Engineer: How does a nanobody grip a site made largely of loops, where exposed backbone and charged side chains lie among small nonpolar patches? The target is an isochorismatase-like domain-containing protein.

Target sequence: MHQSYIPTEALDRVAWMRGGHHKIIVNPARTAHIVVDLQVGFMGEGALLEIPIARGIVENVNRVSRALRSAEGTIAYVQYKFDPDEPHHWGSHYDRMTPDAVERIRAAFTVDAEQHALWPGLDIQPEDLIVPKTRWSAFIPGTCDLGSLLKARGIDTLVVTGTTTNCCCESTMRDAMQMGYHVLFVQDGNATRGDAVHNASLANMLLFGDVVTADEAISRIEAGQHSEAA

Starting nanobody: EVQLVESGGGLVQPGGSLRLSCTTSTSDIRKYRFGWYRQAPGKQRELVASIYGEFLTVYADSMKGRFTISRDNARNTVFLEMNNLTTEDTAVYYCNALRQGEDGRLSNYWGQGTQVTVSS

This is the structural model for those sequences.
Amino acid sequence: MHQSYIPTEALDRVAWMRGGHHKIIVNPARTAHIVVDLQVGFMGEGALLEIPIARGIVENVNRVSRALRSAEGTIAYVQYKFDPDEPHHWGSHYDRMTPDAVERIRAAFTVDAEQHALWPGLDIQPEDLIVPKTRWSAFIPGTCDLGSLLKARGIDTLVVTGTTTNCCCESTMRDAMQMGYHVLFVQDGNATRGDAVHNASLANMLLFGDVVTADEAISRIEAGQHSEAA
Amino acid sequence: EVQLVESGGGLVQPGGSLRLSCTTSTSDIRKYRFGWYRQAPGKQRELVASIYGEFLTVYADSMKGRFTISRDNARNTVFLEMNNLTTEDTAVYYCNALRQGEDGRLSNYWGQGTQVTVSS
């Protein structure tokens, strides 16, 4: 796991706007755990886009999923796939890649490829959602069904874990907040290359929602469960 | 349609060992993630170990070093070797086979389970 750190300056900046006391309240029945791109291609030893430290977050991801599932919340595994049409529609990304790099990504992340598979260590249950996406954010129109699936379930709150902290996870959270979701970003449930990059993303995420540990996310889920029972 | 049949459960003393077997009806065993899950009384079902592809195995942290998952492709069978058992390992153990189809839909198959009881 990363050694997480949020600078006091970043905390102080949001405090004046919020008065220091505006924590997101979790209603588990309206909450989804969004697990971003925990796939063999990012997690496996020797995999194309391996992030070695990411193997260390899996237990925390599973703990958050189990807590939310127990409280009748929603679990959604977001899974990157290569789409042959995206190089035609996403030139800002693919024009900057060599043909060899594109072909290696295509071979690794086509459905049925070993590296495309969700990480085998994920505690996947029958009721969980598997949601393909073709871009970094899970909310880019025409590329992912996550938004419509969440709307159909009356979801208004997200808990975000996965890879990478600063790319797919951050992009997804930024879009989710601007779409009206309350978002918890789990600092010890996200991973990228290097603590400095991870911590820069944590500082950014303060503007978009709450940055919490897995223990704190679970605590808020459990508190919301007891409040619903009352 | 994939059918899974678990066997090898039973009563064992603390410190003992058991070997669970899961026989599958599929001949295309490489395309599935096979998982052993367990459910203790009053608890949620949890993943214990999984095997995918040629030789990728993953274990829950609490099982590290005590349990071994393996696969015999010729006999369409997945195994769980459980060593140094404690009363906390008492549960129903389920075999799971998971595969994502070309349409992105998840095929998710479960056995009926086998009881493991570790009695002090």
């Amino acid at each position: 796991m990363h050694q997480s750190y949020i600078p006091t300056e970043a905390l102080d900046r949001v405090a004046w706007m919020r008065g220091g006391h505006h924590k997101i309240i979790v209603n588990p029945a309206r909450t989804a755990h969004i697990v971003v791109d925990l796939q063999v291609g990012f997690m496996g030893e020797g995999a194309l886009l391996e992030i070695p430290i990411a193997r260390g977050i899996v237990e925390n991801v599973n703990r958050v999923s189990r807590a939310l599932r127990s409280a009748e919340g929603t679990i959604a595994y977001v899974q990157y796939k290569f789409d042959p049409d995206e190089p035609h529609h996403w030139g800002s990304h693919y024009d900057r890649m060599t043909p060899d790099a594109v072909e290696r990504i295509r071979a690794a992340f086509t459905v049925d490829a070993e590296q495309h598979a969700l990480w085998p260590g994920l505690d996947i249950q029958p009721e969980d959602l598997i949601v393909p996406k073709t871009r970094w954010s899970a909310f880019i129109p025409g590329t992912c069904d996550l938004g419509s699936l969440l709307k159909a379930r009356g979801i208004d709150t997200l808990v975000v874990t996965g890879t990478t902290t600063n790319c797919c996870c951050e992009s997804t959270m930024r879009d989710a907040m601007q779409m009206g979701y309350h978002v918890l970003f789990v600092q010890d449930g996200n991973a990228t290359r290097g603590d400095a990059v991870h911590n820069a993303s944590l500082a950014n995420m303060l503007l978009f929602g709450d940055v919490v540990t897995a223990d704190e996310a679970i605590s808020r889920i459990e508190a919301g469960q007891h409040s619903e029972a009352a | 349609e994939v059918q899974l049949v678990e066997s090898g459960g039973g009563l064992v003393q603390p410190g003992g060992s058991l070997r669970l077997s899961c026989t599958t009806s599929t001949s295309d065993i490489r395309k599935y993630r096979f998982g052993w899950y367990r459910q203790a009384p009053g608890k949620q079902r949890e993943l214990v170990a999984s095997i995918y592809g040629e030789f990728l195995t993953v274990y829950a942290d609490s099982m590290k070093g005590r349990f071994t998952i393996s696969r015999d492709n010729a006999r369409n069978t997945v195994f769980l070797e459980m060593n140094n058992l404690t009363t906390e390992d008492t549960a129903v153990y389920y075999c799971n086979a998971l595969r994502q189809g070309e349409d992105g839909r998840l095929s998710n198959y479960w056995g009926q389970g086998t009881q493991v009881t570790v009695s002090s």

Analyst: All structures and binding effects here are computed predictions, not laboratory measurements. Numbering runs sequentially along each chain, without an antibody scheme. Initially, the binder's Arg33, Ser50, Tyr52, Leu56 and Val58 gather around target Pro120, while its framework reaches target Arg66 and the stretch from Gly121 to Pro126.

Engineer: Start with Asn108Phe in the binder's CDR3: gain, loss, or wash?

Analyst: A large predicted gain. Asparagine only grazes target Gln125 and Pro126, whereas phenylalanine rests against both and against Ile124. The ring probably covers nonpolar surface that the small amide leaves exposed. Binder Asp61 also comes into contact with target Glu59. This variant becomes the incumbent, the design that the next step builds on.

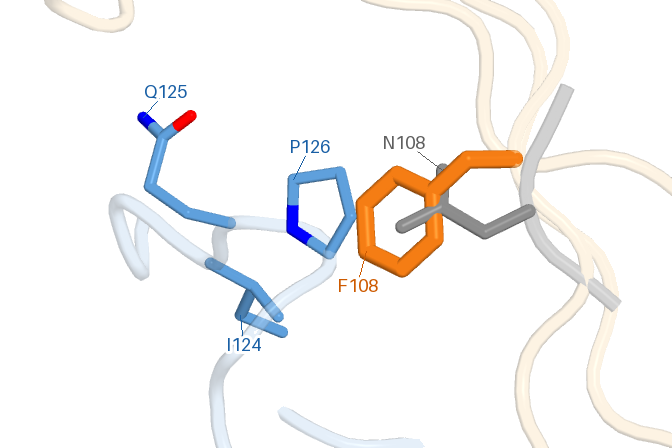
Asn108Phe, with the old side chain gray, the new one orange, and target Ile124, Gln125 and Pro126 blue. In every panel, a dashed line is a polar contact in that particular model; only those that persist from model to model count as bonds in the text.

Engineer: Is the interaction likely to be reinforced by Glu54Arg?

Analyst: No, it is predicted to stay much as it is. Either side chain at this CDR2 position merely brushes target Glu114, perhaps too loosely for the charge reversal to matter. Glu54 stays.

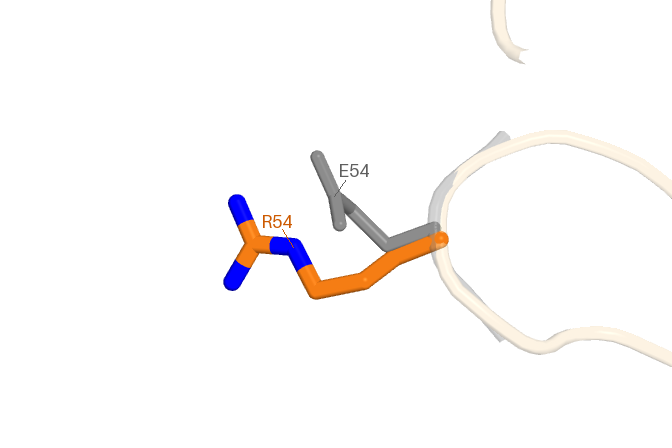
Glu54Arg, with no target residue near enough to draw.

Engineer: Does Glu102Phe favour or disfavour binding?

Analyst: Neither, in the model. In CDR3, Glu102 sits near the similarly negative target Asp112, and phenylalanine replaces that pairing with direct contact. Any relief from repulsion may be offset by putting a nonpolar ring against a carboxylate. The incumbent stands.

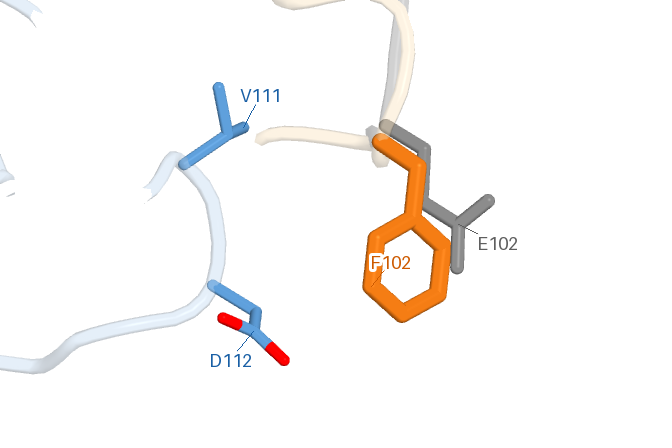
Glu102Phe beside target Val111 and Asp112.

Engineer: What is the net effect of Ser50Val?

Analyst: A large net loss in predicted binding. Ser50, in CDR2, hydrogen-bonds to the backbone of target Pro120. Valine still touches the proline but has no hydroxyl to offer. Hydrogen bonds from binder Tyr37, Gln44 and Arg45 to target Ile124, Arg66 and Gln125 also go, suggesting a wider shift in the fit. Serine is retained.

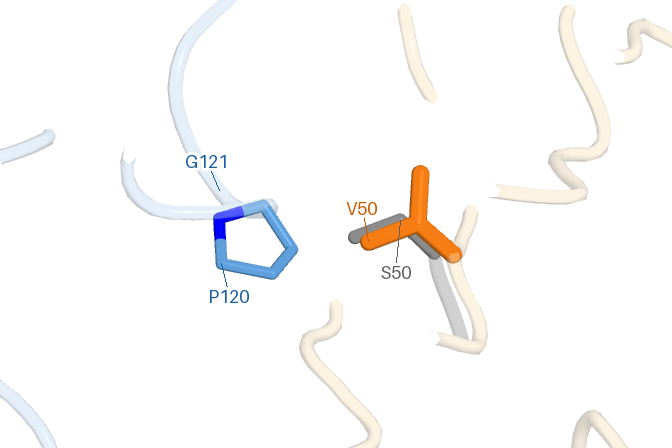
Ser50Val beside target Pro120 and Gly121.

Engineer: Does Gln100Asn+Phe108Val disrupt the association?

Analyst: Yes, the modelled association is badly disrupted. In CDR3, Asn100 preserves glutamine's hydrogen bond to target Gln79 and adds contact with His116. Val108 loses the ring's hold on target Ile124, Gln125 and Pro126, and binder Asp61 no longer rests against target Glu59. The missing ring is a plausible cause, but this step does not separate the mutations. Neither is kept.

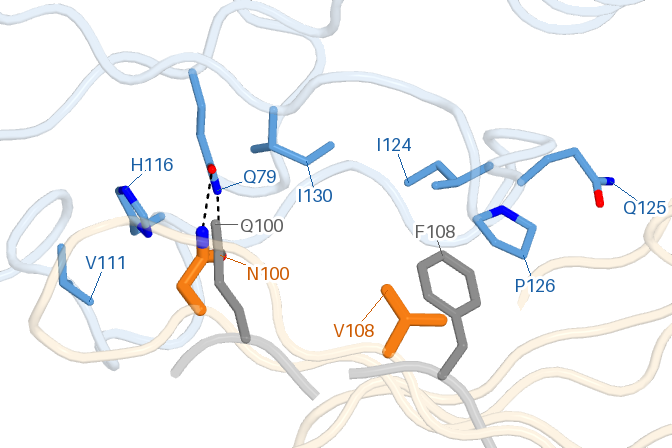
Gln100Asn+Phe108Val with target residues including Gln79, His116, Ile124 and Pro126.

Engineer: Is Leu56Ile an improvement over the incumbent?

Analyst: No, it is predicted to be on par. Both isomers lie against target Val40, Trp119 and Pro120, so this CDR2 position seems to tolerate either branching pattern. Leucine remains.

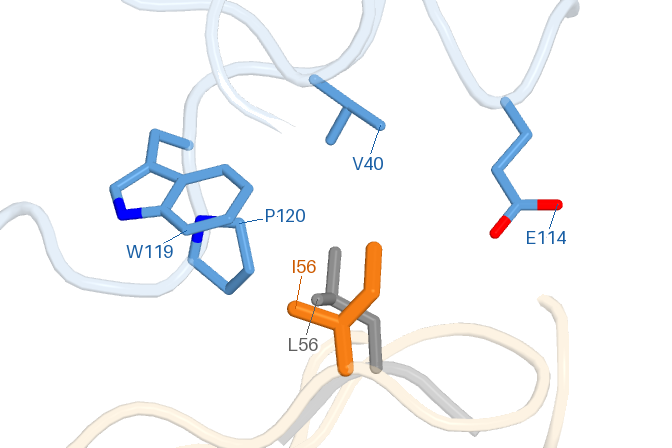
Leu56Ile among target Val40, Glu114, Trp119 and Pro120.

Engineer: A quick check on Ser50Ile: gain, loss, or wash?

Analyst: A large computed loss. Like valine, isoleucine touches target Pro120 but cannot bond to its backbone. Binder Tyr37 and Gln44 again lose their bonds to the target backbone, and Gln44 leaves target Ser70. Extra nonpolar bulk appears to be no substitute for the hydroxyl, so Ser50 stays.

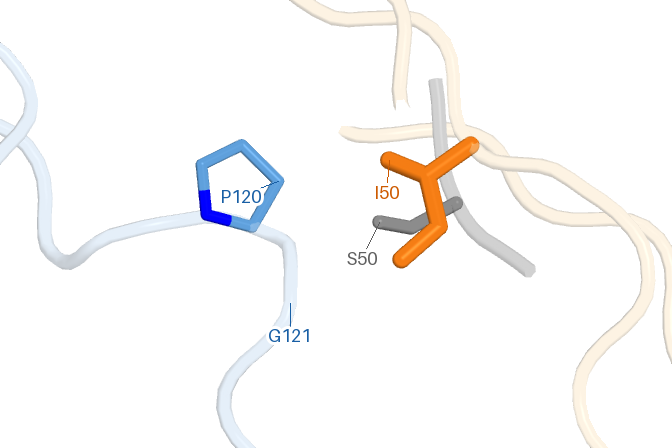
Ser50Ile next to target Pro120 and Gly121.

Engineer: Is Phe108Tyr likely to reinforce the interaction?

Analyst: No, it is expected to undermine it severely. Tyrosine still meets target Gln125 and Pro126 but loses Ile124. Its hydroxyl may be awkward to fit or costly to strip of water, moving the ring off that nonpolar residue. The incumbent keeps phenylalanine.

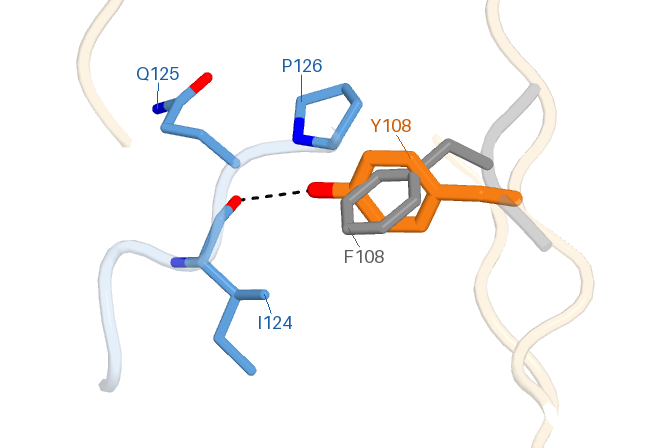
Phe108Tyr beside target Ile124, Gln125 and Pro126.

Engineer: Comment on whether Arg30Ser+Leu56Ile favours or disfavours binding.

Analyst: It does neither, by prediction. Position 30 in CDR1 has no lasting contact with the target as arginine or serine, and Ile56 keeps leucine's three partners. Neither mutation is carried forward.

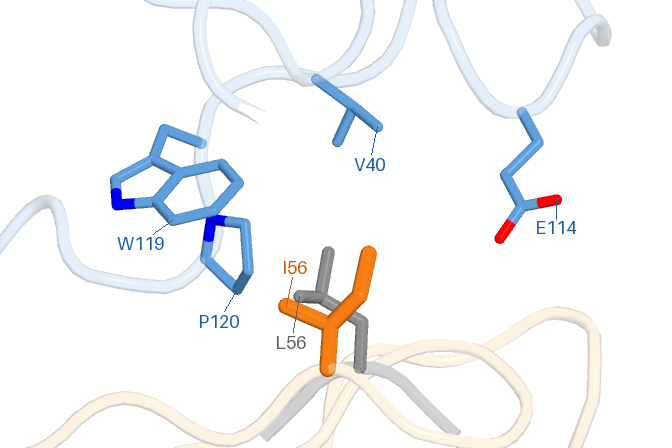
Leu56Ile with target Val40, Glu114, Trp119 and Pro120.

Engineer: What is the net effect when the incumbent takes Val58Ala+Gly104Tyr?

Analyst: A net gain in predicted binding. In CDR3, Gly104 hardly reaches target Ile130, whereas tyrosine spreads across Gln79, Lys81, Val111, His116, Ile130 and Pro132 and hydrogen-bonds to His116. In CDR2, alanine gives up valine's contact with target Trp119 and only skims Pro120 and Gly121. The added aromatic surface may outweigh that sacrifice, though neither mutation is assessed alone. Both enter the incumbent.

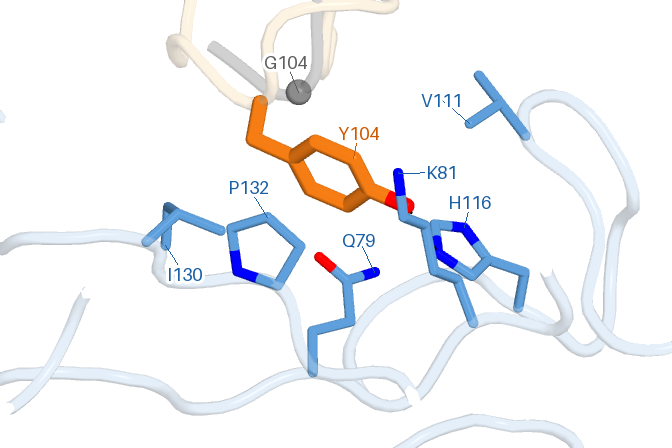
Gly104Tyr among target Gln79, Lys81, Val111, His116, Ile130 and Pro132.

Engineer: Does Ser50Asp disrupt association with the target?

Analyst: Yes, predicted association weakens. Aspartate stays against target Pro120 but bonds to the backbone of Gly121 instead. Binder Arg33 also loses its bond to Pro120, and binder Tyr52 its contact there. A charged carboxylate cannot donate a hydrogen bond as serine does, so polarity alone seems insufficient. Ser50 is kept.

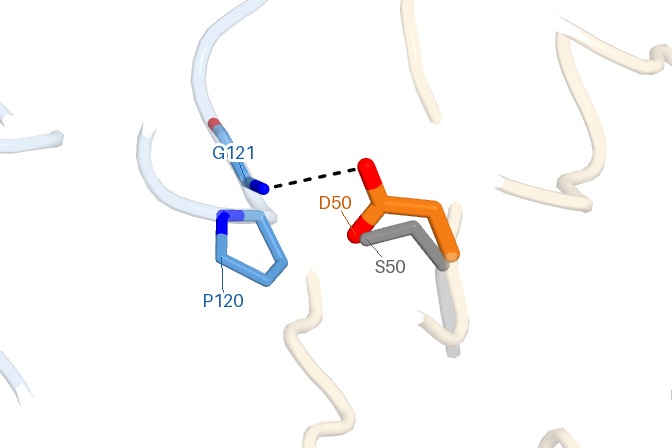
Ser50Asp alongside target Pro120 and Gly121.

Engineer: Does Leu56Ile improve on the present incumbent?

Analyst: No, their computed binding is about level. Isoleucine adds target Glu114 to leucine's contacts with Val40, Trp119 and Pro120, but a hydrocarbon touching an acidic residue apparently adds little. Leu56 stays.

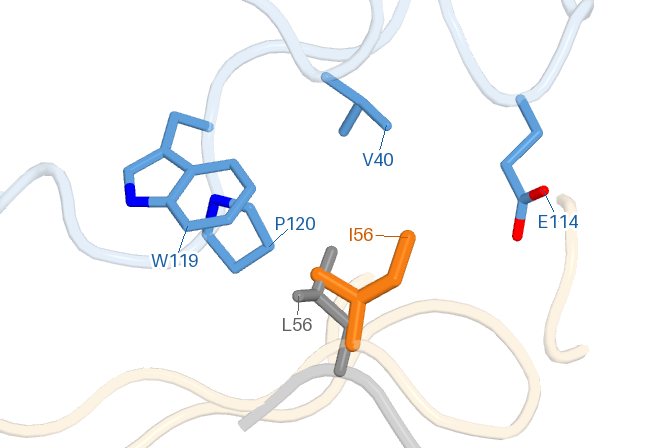
Leu56Ile near target Val40, Glu114, Trp119 and Pro120.

Engineer: And Ala58Lys: gain, loss, or wash?

Analyst: A large predicted loss. Alanine lightly touches target Pro120 and Gly121, but the lysine variant cannot be placed reliably on the target, so there are no contacts to explain the result. A long, charged side chain might fit poorly there, though that is conjecture. Alanine remains.

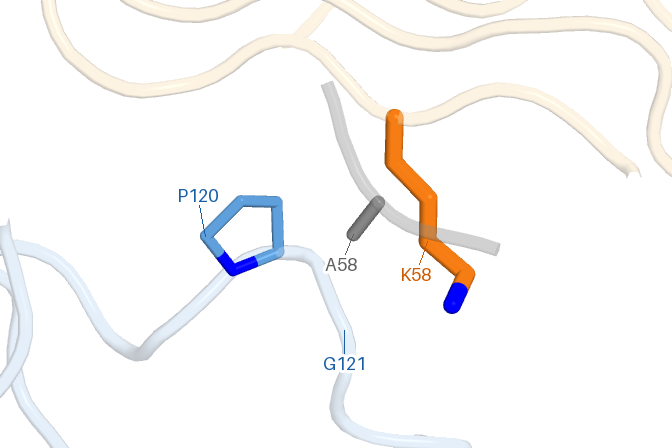
Ala58Lys with target Pro120 and Gly121.

Engineer: Would Tyr104Phe reinforce the interaction?

Analyst: No, it is expected to leave it about the same. Phenylalanine holds on to target Lys81, Val111, His116 and Pro132, while losing contact with Gln79 and Ile130 and the hydrogen bond to His116. The hydroxyl therefore looks dispensable in this incumbent, which nevertheless keeps Tyr104.

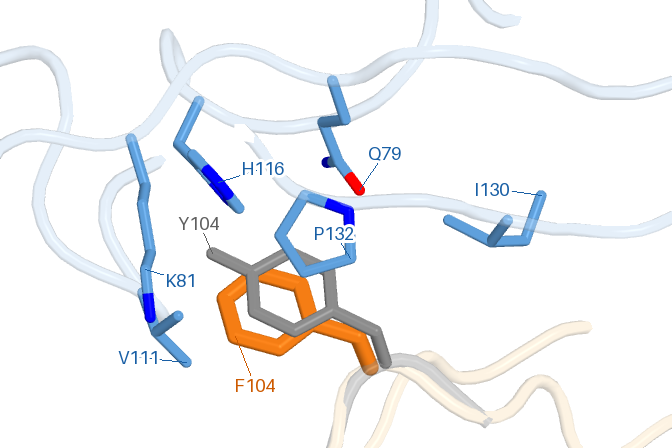
Tyr104Phe among target Gln79, Lys81, Val111, His116, Ile130 and Pro132.

Engineer: Is binding favoured or disfavoured by Gln100Glu?

Analyst: It is favoured in the prediction. The local contacts do not explain why, since glutamate loses the hydrogen bond to target Gln79 and sits near negative Asp112. The benefit may arise elsewhere: binder Tyr104 gains a backbone-to-backbone bond with target Ile130, and both touches and hydrogen-bonds to Asp145. Binder Glu102 is also no longer close to target Asp112. Against that, binder Arg33 loses a bond to the backbone of target Leu122, and binder Tyr52 leaves Pro120. Glu100 joins the incumbent.

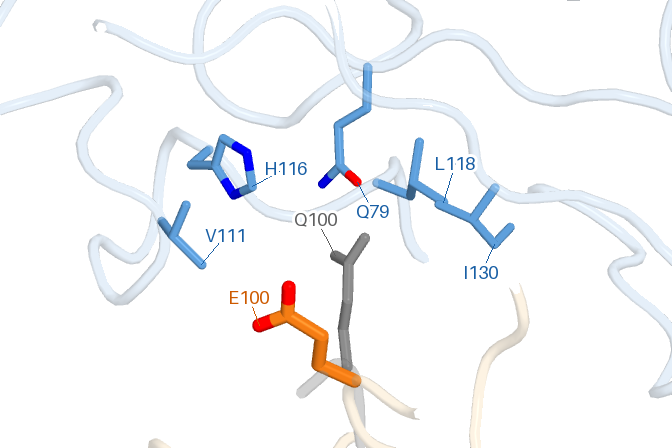
Gln100Glu with target Gln79, Val111, His116, Leu118 and Ile130.

Engineer: What net effect does Tyr52Asn have?

Analyst: A net loss in modelled binding. This CDR2 ring lies against target Glu114 and Ala117, and asparagine trades that for a hydrogen bond to Glu114. Binder Glu54 now touches target Glu114 and binder Glu100 bonds to target Gln79, but binder Tyr104 exchanges its bonds to target Ile130 and Asp145 for contact with Pro132. The new interactions apparently fail to repay the lost ones, so Tyr52 stays.

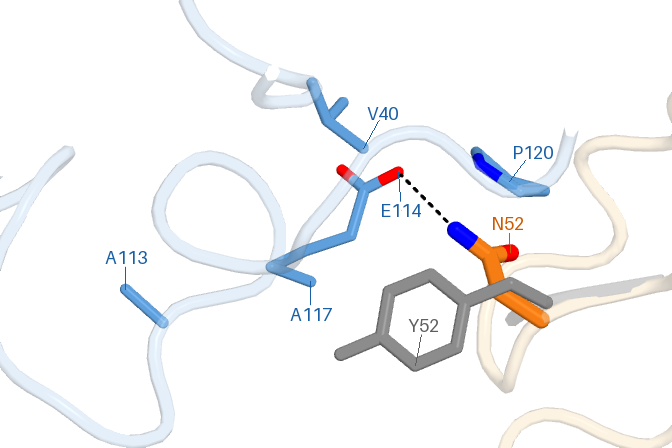
Tyr52Asn near target Val40, Ala113, Glu114, Ala117 and Pro120.

Engineer: Which design comes out best overall?

Analyst: The one carrying Val58Ala+Gln100Glu+Gly104Tyr+Asn108Phe. It is predicted to bind far better than the starting nanobody, and its interface is modelled with confidence.

Final sequence: EVQLVESGGGLVQPGGSLRLSCTTSTSDIRKYRFGWYRQAPGKQRELVASIYGEFLTAYADSMKGRFTISRDNARNTVFLEMNNLTTEDTAVYYCNALREGEDYRLSFYWGQGTQVTVSS

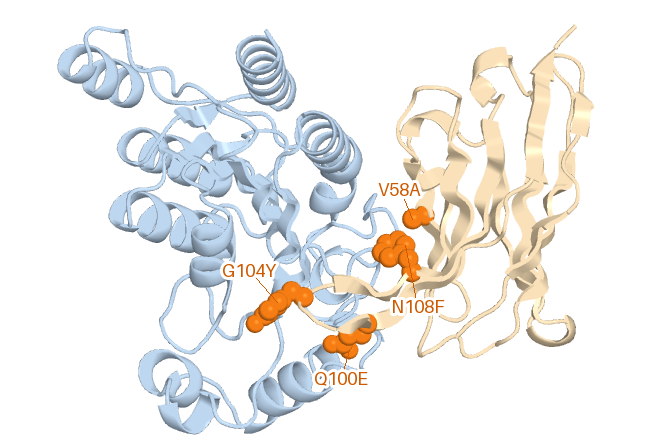
The whole final complex, with the target pale blue, the binder pale orange and the side chains that differ from the start as orange spheres.

Engineer: So what does this target want from a binder?

Analyst: The predictions favour hydrogen bonds to its backbone, with aromatic rings covering nearby surface. At target Pro120, that means binder Arg33 and a small donor, serine, at position 50, flanked by Tyr52 and either leucine or isoleucine at 56. The framework's Tyr37, Gln44, Arg45, Leu47 and Trp110 extend the interface, although they, like Arg33, are never varied.

In CDR3, they favour phenylalanine at 108 against target Ile124, Gln125 and Pro126. An aromatic residue at 104 is favoured together with alanine at 58, as is glutamate at 100, possibly through a rearrangement that lets Tyr104 bond to target Ile130 and Asp145.

They argue against branched nonpolar or acidic residues at binder position 50, asparagine at 52, lysine at 58, and tyrosine or, less certainly, valine at 108. Replacing the charges at 30, 54 or 102 as tried here brings no predicted benefit.